Designing a minibinder against a bacterial metallo-hydrolase

The surface our binder covers is a largely hydrophobic patch where helices meet a beta sheet, with charged residues around its rim and an exposed strand along one side. It belongs to an M20/M25/M40 family metallo-hydrolase from Eubacteriales, and the sequence shown may be just one domain. Every structure here is a computer model, and every binding outcome is a prediction drawn from such models, not a measurement.

The target sequence: MWEECRALQEYIVGLRRDLHQIPEVGKDLPETSAYVAAELDKIGIPYVRSEKDSGILAVIQGGKPGKTICLRVDMDALAITEATGLPFASRHVGCMHACGHDTHTAMLLGAGKVLWAHKDELDGTVRLMFQTAEEQSRGAEIMIENLN

The 77-residue starting binder: QSSREQFREIAILWVYLTILTTLYDDSGDPISEEEALEAAEDAVDDALDPDADDDDDTLIIELTLFGFSFRFYIYYQ

Here is the predicted structure of the unmutated complex.
């Protein structure tokens, strides 16, 4: 697993930079959630979409029985105009990933790819929770309900 | 060998990957892979209750490196 983390650095940086260009605010993150879902499809990790927001729950079933581990990130951005001049700067006027949620989301996808490759060695289940609207507790509430 | 040790290892993996990739993408003063792993282990172990059973556990790990702040939410059920 550890050697694979080094090999994934460029892959994850690419994900982060793509996500940084499409910041979205609130519960409706159509471009962000489509990007995350498309990446999960490429890896082959099964997932479900929330019925009430853009949240995604991906599930890695291990090869052996055991408990469930949930890894959670928030996908939403802030209503802040980006003036960084970066080549991957936001393409959405007035929106920016100023809290680093693009990085968190990219890293969770990267971790998921490593864990997926080794799923037969896992006891239990790893859930990857991609949530919406960090400042809105309703997003977290909806994801908790779907876990039950 | 317990499911709690696997939980610890998965948490360390995610934090370690985050540290390595953030420093790789940033042009600052990177630390070695060994130092990144130690930082990840320390961050996870500082947040874990070493006496906890395989019961439910919520782990919030906070990490700040080179102006980047990360918060990891991990649930074990």
């Amino acid at each position: 697993m550890w050697e694979e983390c080094r090999a994934l650095q460029e892959y994850i940086v690419g994900l982060r930079r793509d996500l940084h260009q499409i910041p979205e605010v609130g519960k409706d993150l159509p471009e962000t959630s489509a990007y995350v879902a498309a990446e999960l499809d490429k890896i082959g990790i099964p997932y479900v979409r929330s019925e009430k927001d853009s949240g995604i729950l991906a599930v890695i079933q291990g090869g052996k029985p055991g408990k469930t581990i949930c890894l959670r990130v928030d996908m939403d951005a802030l209503a802040i105009t980006e003036a960084t001049g970066l080549p991957f700067a936001s393409r959405h006027v007035g929106c920016m990933h100023a809290c680093g949620h693009d990085t968190h989301t990219a890293m969770l996808l990267g971790a998921g790819k490593v864990l997926w490759a080794h799923k037969d060695e896992l006891d239990g289940t790893v859930r990857l929770m991609f949530q919406t609207a960090e400042e809105q507790s309703r997003g977290a509430e909806i994801m908790i309900e779907n876990l039950n | 060998q317990s499911s709690r040790e696997q939980f610890r290892e998965i948490a360390i993996l995610w934090v370690y990957l985050t540290i390595l990739t953030t420093l790789y993408d940033d042009s600052g003063d990177p630390i070695s892979e060994e130092e990144a792993l130690e930082a990840a282990e320390d961050a996870v172990d500082d947040a874990l209750d070493p006496d906890a059973d395989d019961d439910d556990d919520t782990l919030i790990i906070e990490l700040t490196l080179f102006g980047f702040s990360f918060r990891f939410y991990i649930y074990y059920q």

The binder's first helix lies across the patch, setting Ile10, Leu13, Trp14 and Leu17 against target residues such as Leu71, Met107, Ala111 and Leu115. Further along it, Tyr24 and Asp25 reach the polar rim. The binder's second strand pairs with the exposed target strand, from Thr68 to Arg72. A script chooses the mutations, and each variant is built on and compared with the best design so far, which we call the template.

1. With Trp14Asn, Tyr16Val and Leu37Met, predicted binding is weaker. The binder's Trp14 spans target Leu71, Val73, Met107, Leu108 and Ala111, whereas the small, polar asparagine reaches only Met107. The other new side chains keep their partners, although the binder changes position. Losing the large ring is the likeliest cause, but it is not tested alone.

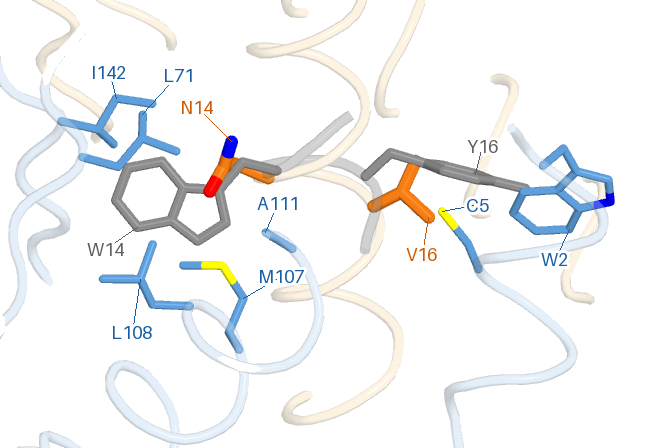
Trp14Asn and Tyr16Val near target Trp2, Cys5, Leu71 and Met107, with old side chains in gray, new ones in orange and target residues in blue. The close-ups each come from a single predicted structure, whose polar contacts are dashed; the text counts only contacts that most of the models share.

2. The variant carrying Ile12Thr, Leu17Phe and Arg71Met scores below the template. Binder position 12 lets go of target Trp2, and position 71 loses a marginal contact with target His104. The new Phe17 actually touches more of the target, adding Leu8, Met107 and Val114, but the binder's Trp14 loses target Ala111. The ring may be crowding its neighbors.

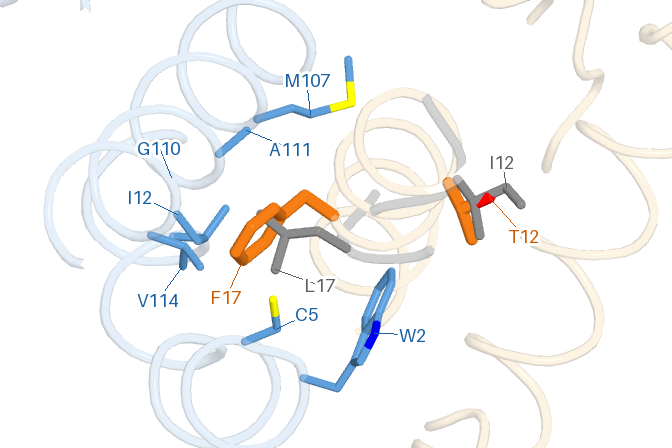
Leu17Phe and Ile12Thr with target Trp2, Cys5, Ile12, Met107 and Val114.

3. Asp25Glu and Asp56Pro together are predicted to stabilize the complex, and this becomes the template. Like the aspartate, the binder's Glu25 rests against target Val13 and forms salt bridges with Arg16 and Arg17. Its extra length may improve their geometry, while Pro56, away from the target, may stiffen a binder loop. We cannot divide the credit.

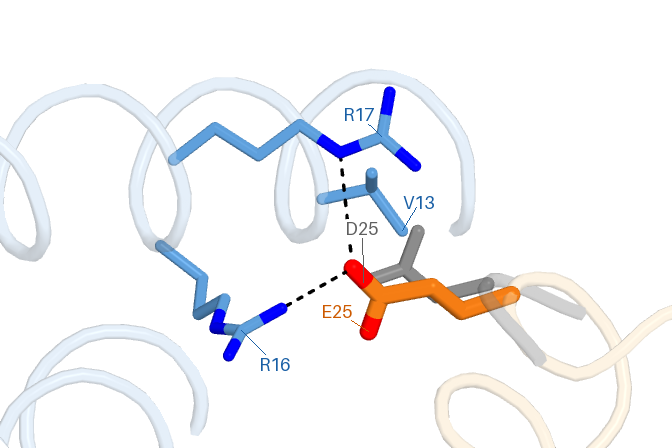
Asp25Glu beside target Val13, Arg16 and Arg17.

4. Thr21Val leaves predicted affinity about the same, so the template stays. Valine has threonine's shape, with a methyl in place of the hydroxyl. It keeps the contacts with target Ile12 and Met107 and adds Gln9, which suggests that the hydroxyl contributes little here.

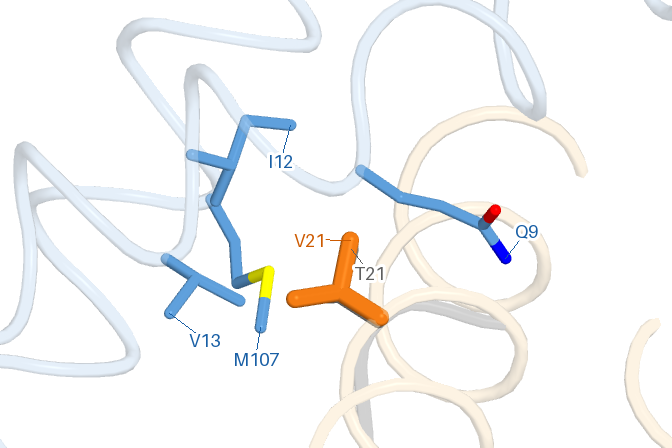
Thr21Val among target Gln9, Ile12, Val13 and Met107.

5. With Glu33Ile, the design ranks about level with the template and is not kept. The binder's second helix gives up its salt bridge to target Arg6, and the isoleucine touches target Glu3 instead. Either this peripheral bridge is worth little, or new contacts, such as a hydrogen bond from binder Tyr16 to the backbone of target Trp2, make up for it.

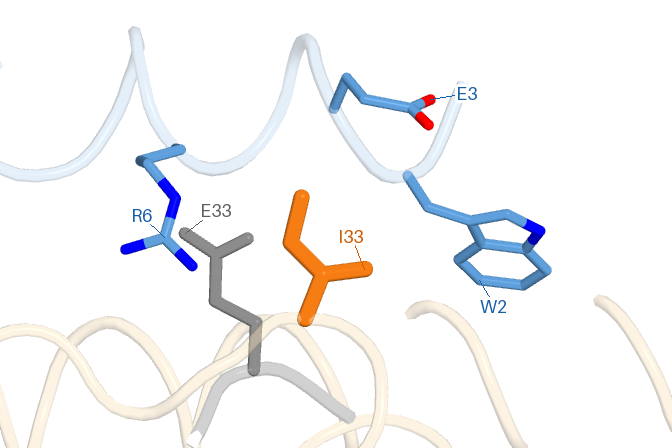
Glu33Ile near target Trp2, Glu3 and Arg6.

6. Combining Phe7Tyr, Thr21Val and Glu62Asp makes predicted binding stronger, and all three enter the template. The binder's Tyr7 lies against target Ile69 as the phenylalanine does, Val21 again adds target Gln9, and Asp62 has no lasting contact with the target. Since Thr21Val alone is neutral, the gain presumably involves the other mutations, though the contacts do not show how.

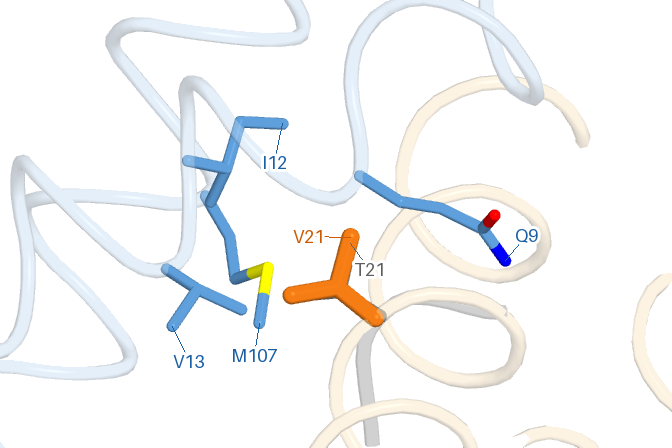
Thr21Val with target Gln9, Ile12, Val13 and Met107.

7. Tyr24Ser is predicted to destabilize the complex. The binder's tyrosine covers target Gln9, Glu10 and Val13 and hydrogen-bonds to Glu10, while serine merely grazes Gln9 and Val13. As this is a single mutation, we can say that the tyrosine matters, probably through its broad ring, the reach it gives its hydroxyl, or both.

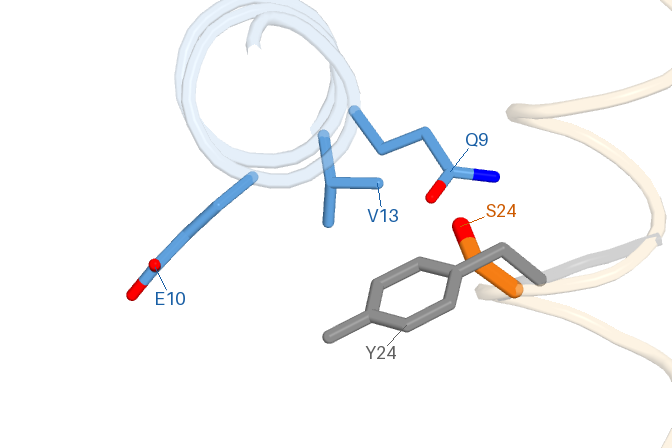
Tyr24Ser facing target Gln9, Glu10 and Val13.

8. For Glu25Tyr with Ile74Arg, predicted affinity decreases sharply. The binder's Tyr25 still touches target Val13 and Arg16, but it has no charge to sustain the salt bridges. On the binder's strand, Arg74 abandons the hydrophobic contacts that isoleucine makes with target Ile69 and Leu71. The binder settles differently, and either loss could be responsible.

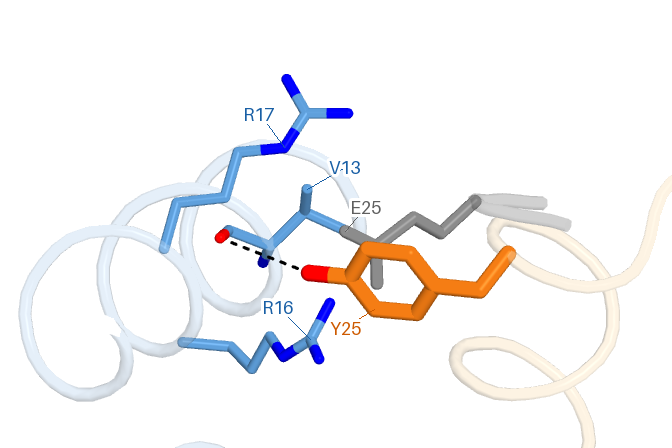
Glu25Tyr beside target Val13, Arg16 and Arg17.

9. Gln6Arg, Trp14Asp and Tyr16His score far below the template. The model cannot place this binder reliably, so there are no new contacts to read. In the template, these positions meet target Leu122 and Asp123, the central hydrophobic patch, and Trp2 and Cys5, respectively. Burying a charge at binder position 14 should be especially costly, but that is chemical inference.

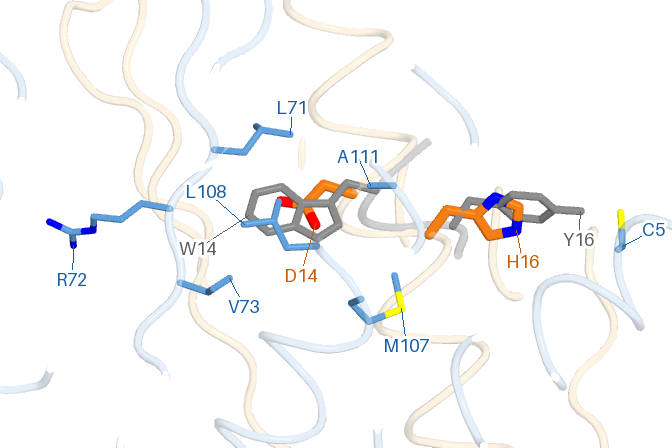
Trp14Asp and Tyr16His with target Cys5, Leu71, Val73, Met107 and Leu108.

10. With Trp14Ile and Tyr73Asn, the design ranks lower. Isoleucine keeps target Leu71 and Met107 and finds Ile144, but loses Val73, Leu108 and Ala111. The binder moves, and the backbone of its residue 73 now bonds to target Met143 instead of Arg72. Hydrophobicity alone may not be enough at position 14, although the strand mutation clouds the comparison.

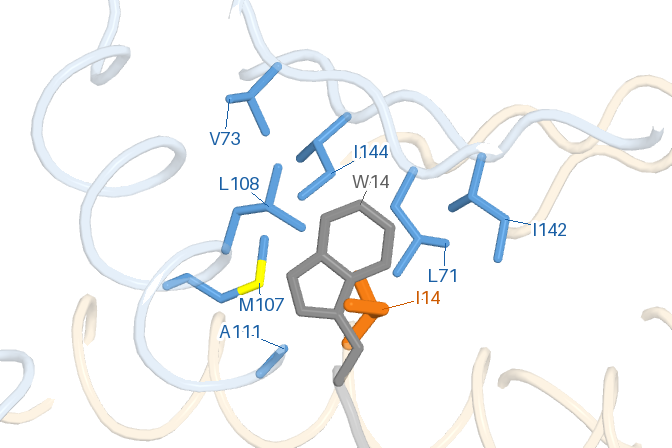
Trp14Ile among target Leu71, Val73, Met107, Leu108 and Ile144.

11. Gly67Phe makes predicted binding much weaker. The glycine sits in a binder loop, clear of the target, and the phenylalanine reaches target His104. But the binder is displaced, its Leu17 losing target Gly110 and its Val21 losing target Gln9. The loop may need backbone angles that glycine adopts easily, or there may be no room for a ring.

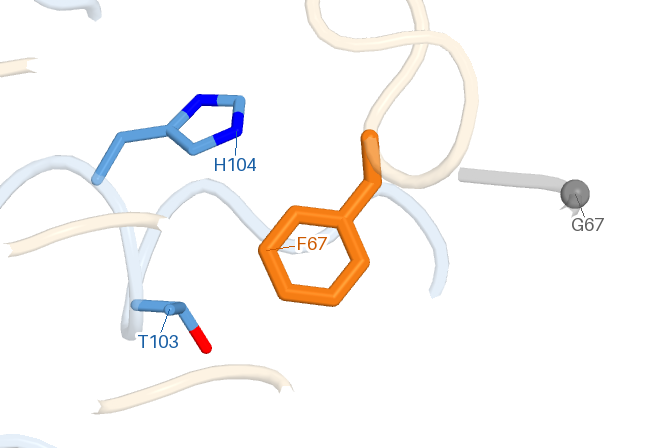
Gly67Phe near target Thr103 and His104, with the old binder laid onto the new pose.

12. Predicted affinity decreases steeply with Glu9Arg, Ile12Ala and Glu25Asp. Binder position 9 only brushes target Trp2, before and after, and shrinking position 12 to alanine leaves it just as loosely attached to that ring. Asp25 keeps its salt bridges to target Arg16 and Arg17 but loses Val13. These modest changes do not fully explain so large a drop.

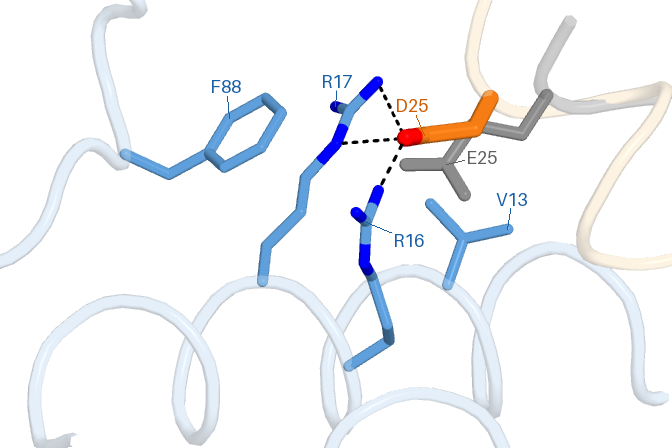
Glu25Asp with target Val13, Arg16, Arg17 and Phe88.

13. Ile10Val and Leu13Trp are predicted to destabilize the complex severely. The shorter valine touches target Ile69 but no longer reaches Leu71 or Leu115. The tryptophan keeps target Val114 and Leu115 and adds Ala111, while losing Met1 and Trp2. The binder's Trp14 also parts from target Met107, so redistributing bulk along the helix seems to spoil its fit.

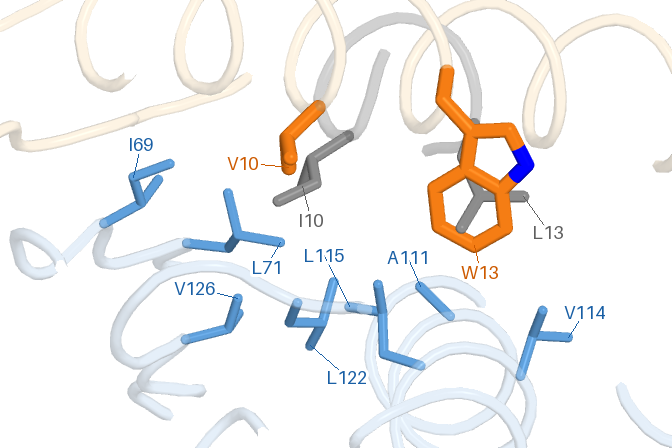
Leu13Trp and Ile10Val near target Ile69, Leu71, Ala111, Val114 and Leu115.

14. The combination of Tyr7Gln, Leu17Phe and Phe70Met ranks far lower. Binder positions 7 and 70 keep their partners, target Ile69 for the first and Thr103 and His104 for the second. This time Phe17 trades leucine's contacts with target Cys5, Ile12, Gly110 and Ala111 for Leu8 and Val114. Both variants with this ring fall short, hinting that leucine fits better, though each carries other mutations.

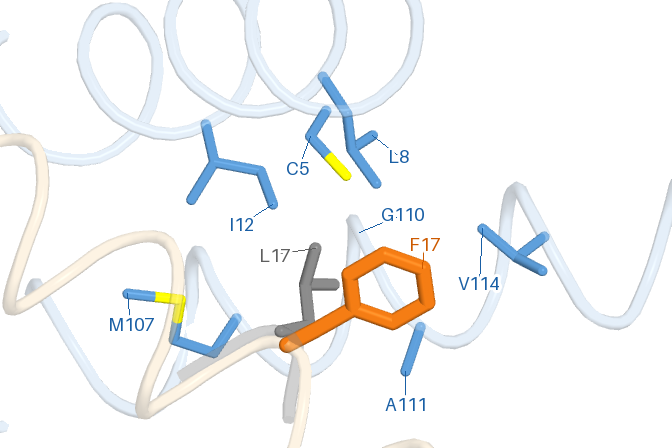
Leu17Phe among target Cys5, Leu8, Ile12, Gly110, Ala111 and Val114.

15. With Ile12Val, Trp14Ile and Ser27Thr, predicted binding is far weaker. The binder's Val12 still meets target Trp2, and position 27 stays off the interface. Isoleucine at position 14 again loses target Val73, Leu108 and Ala111, now picking up Ile142, and again the binder is repositioned. The repetition suggests that tryptophan's broad ring helps seat the helix.

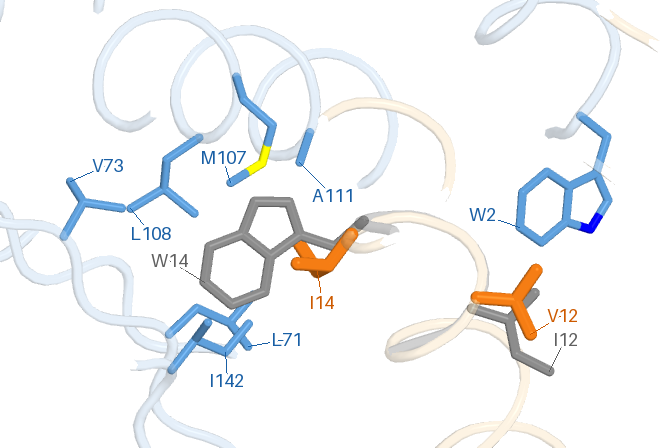
Trp14Ile and Ile12Val with target Trp2, Leu71, Val73, Met107 and Ile142.

16. Ile10Thr with Tyr24Phe scores below the template. The smaller, more polar threonine touches target Ile69 and Leu115 but loses Leu71, as valine does at this position. Phenylalanine preserves the ring contacts with target Gln9, Glu10 and Val13, but cannot hydrogen-bond to Glu10. Either change could account for the result.

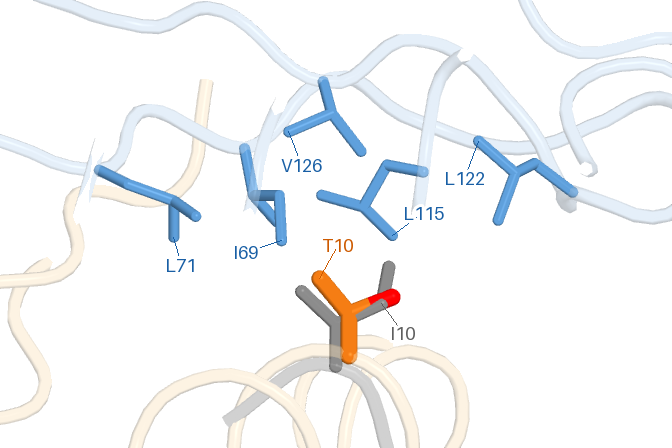
Ile10Thr near target Ile69, Leu71, Leu115 and Leu122.

17. On making Tyr73Trp, predicted affinity decreases. Both residues lie against target Arg72 and share backbone hydrogen bonding with it. Further along the strand, binder Tyr75 loses its hydrogen bond to that arginine, and binder Gln77 loses its packing against target Thr68. The larger ring may disturb the strand a little, but the contacts give no firm explanation.

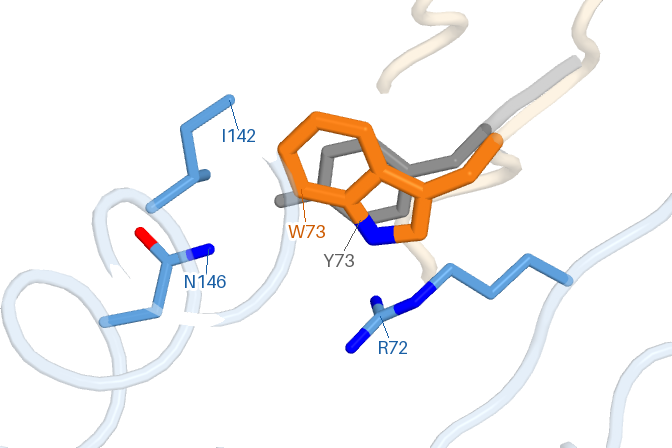
Tyr73Trp beside target Arg72, Ile142 and Asn146.

18. Thr58Val ranks higher and becomes the template. Neither side chain, on the binder's first strand, makes a sustained contact with the target. Elsewhere, binder Gln6 gains a hydrogen bond to the backbone of target Glu121, while binder Tyr75 loses its bond to target Arg72, so that bond is apparently dispensable. Valine suits beta strands and may steady the binder's own fold, an indirect effect that the contacts cannot confirm.

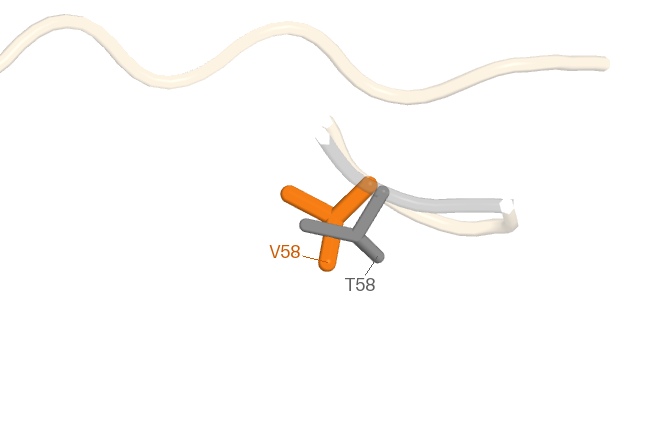
Thr58Val, with no target residue close enough to be drawn.

19. Tyr16Phe and Ala47Val score far below the template. The phenylalanine keeps target Trp2 and Cys5 and adds Arg6, while Val47, in the binder's second helix, stays away from the target. Binder Gln6, Ile10 and Leu13 lose target Glu121, Ile69 and Met1, respectively. The valine might strain the fold, or the missing hydroxyl might matter, but the cause remains open.

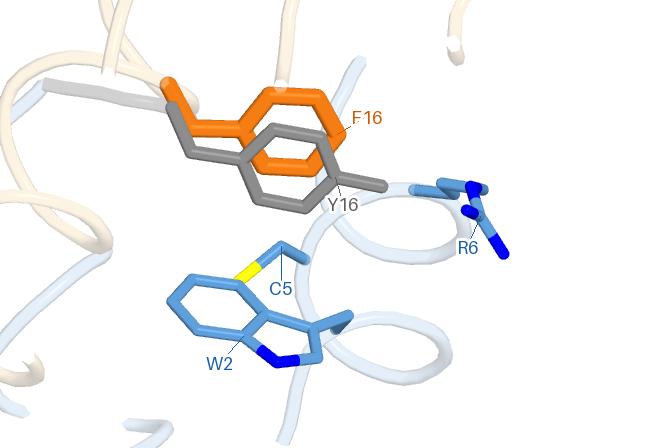
Tyr16Phe with target Trp2, Cys5 and Arg6.

The best design overall is variant 18, which carries Phe7Tyr, Thr21Val, Asp25Glu, Asp56Pro, Thr58Val and Glu62Asp. It ranks far higher than the start, and its interface is modeled with confidence.

The final sequence: QSSREQYREIAILWVYLTILVTLYEDSGDPISEEEALEAAEDAVDDALDPDADDDPDVLIIDLTLFGFSFRFYIYYQ

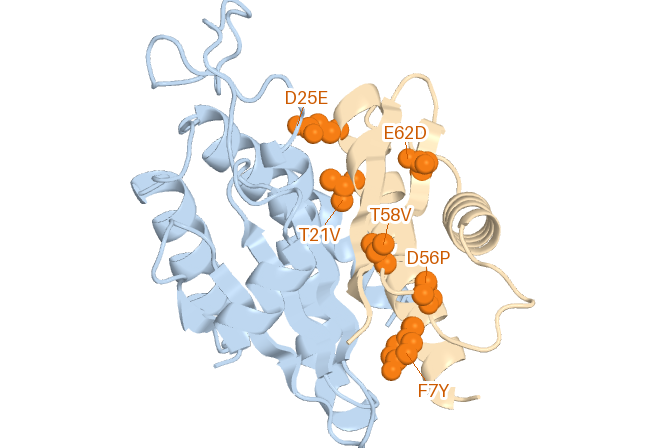
The whole final complex, with the target in pale blue, the binder in pale orange and the side chains that differ from the start as orange spheres.

So what does this target want from a binder? The predictions favor a helix with a closely fitted hydrophobic face: Trp14 over target Leu71, Val73, Met107, Leu108 and Ala111, flanked by the aliphatic Ile10, Leu13 and Leu17, with binder Ile12 and Tyr16 against target Trp2. Much of this evidence comes from combined mutations, so the pattern is firmer than any single assignment.

At the rim, they favor tyrosine at binder position 24, reaching target Glu10, and an acid at 25, probably glutamate, facing target Arg16 and Arg17. Along the target's exposed strand, they favor backbone pairing, with tyrosine at binder position 73 and a hydrophobic residue at 74. Binder position 21 accepts threonine or valine, and position 33 can do without its salt bridge.

The predictions argue against shrinking or charging the hydrophobic anchors, forcing large rings into binder positions 13, 17 or 73, and adding bulk at the binder's Gly67. What they favor is a preserved core with modest changes around it, including some that never touch the target.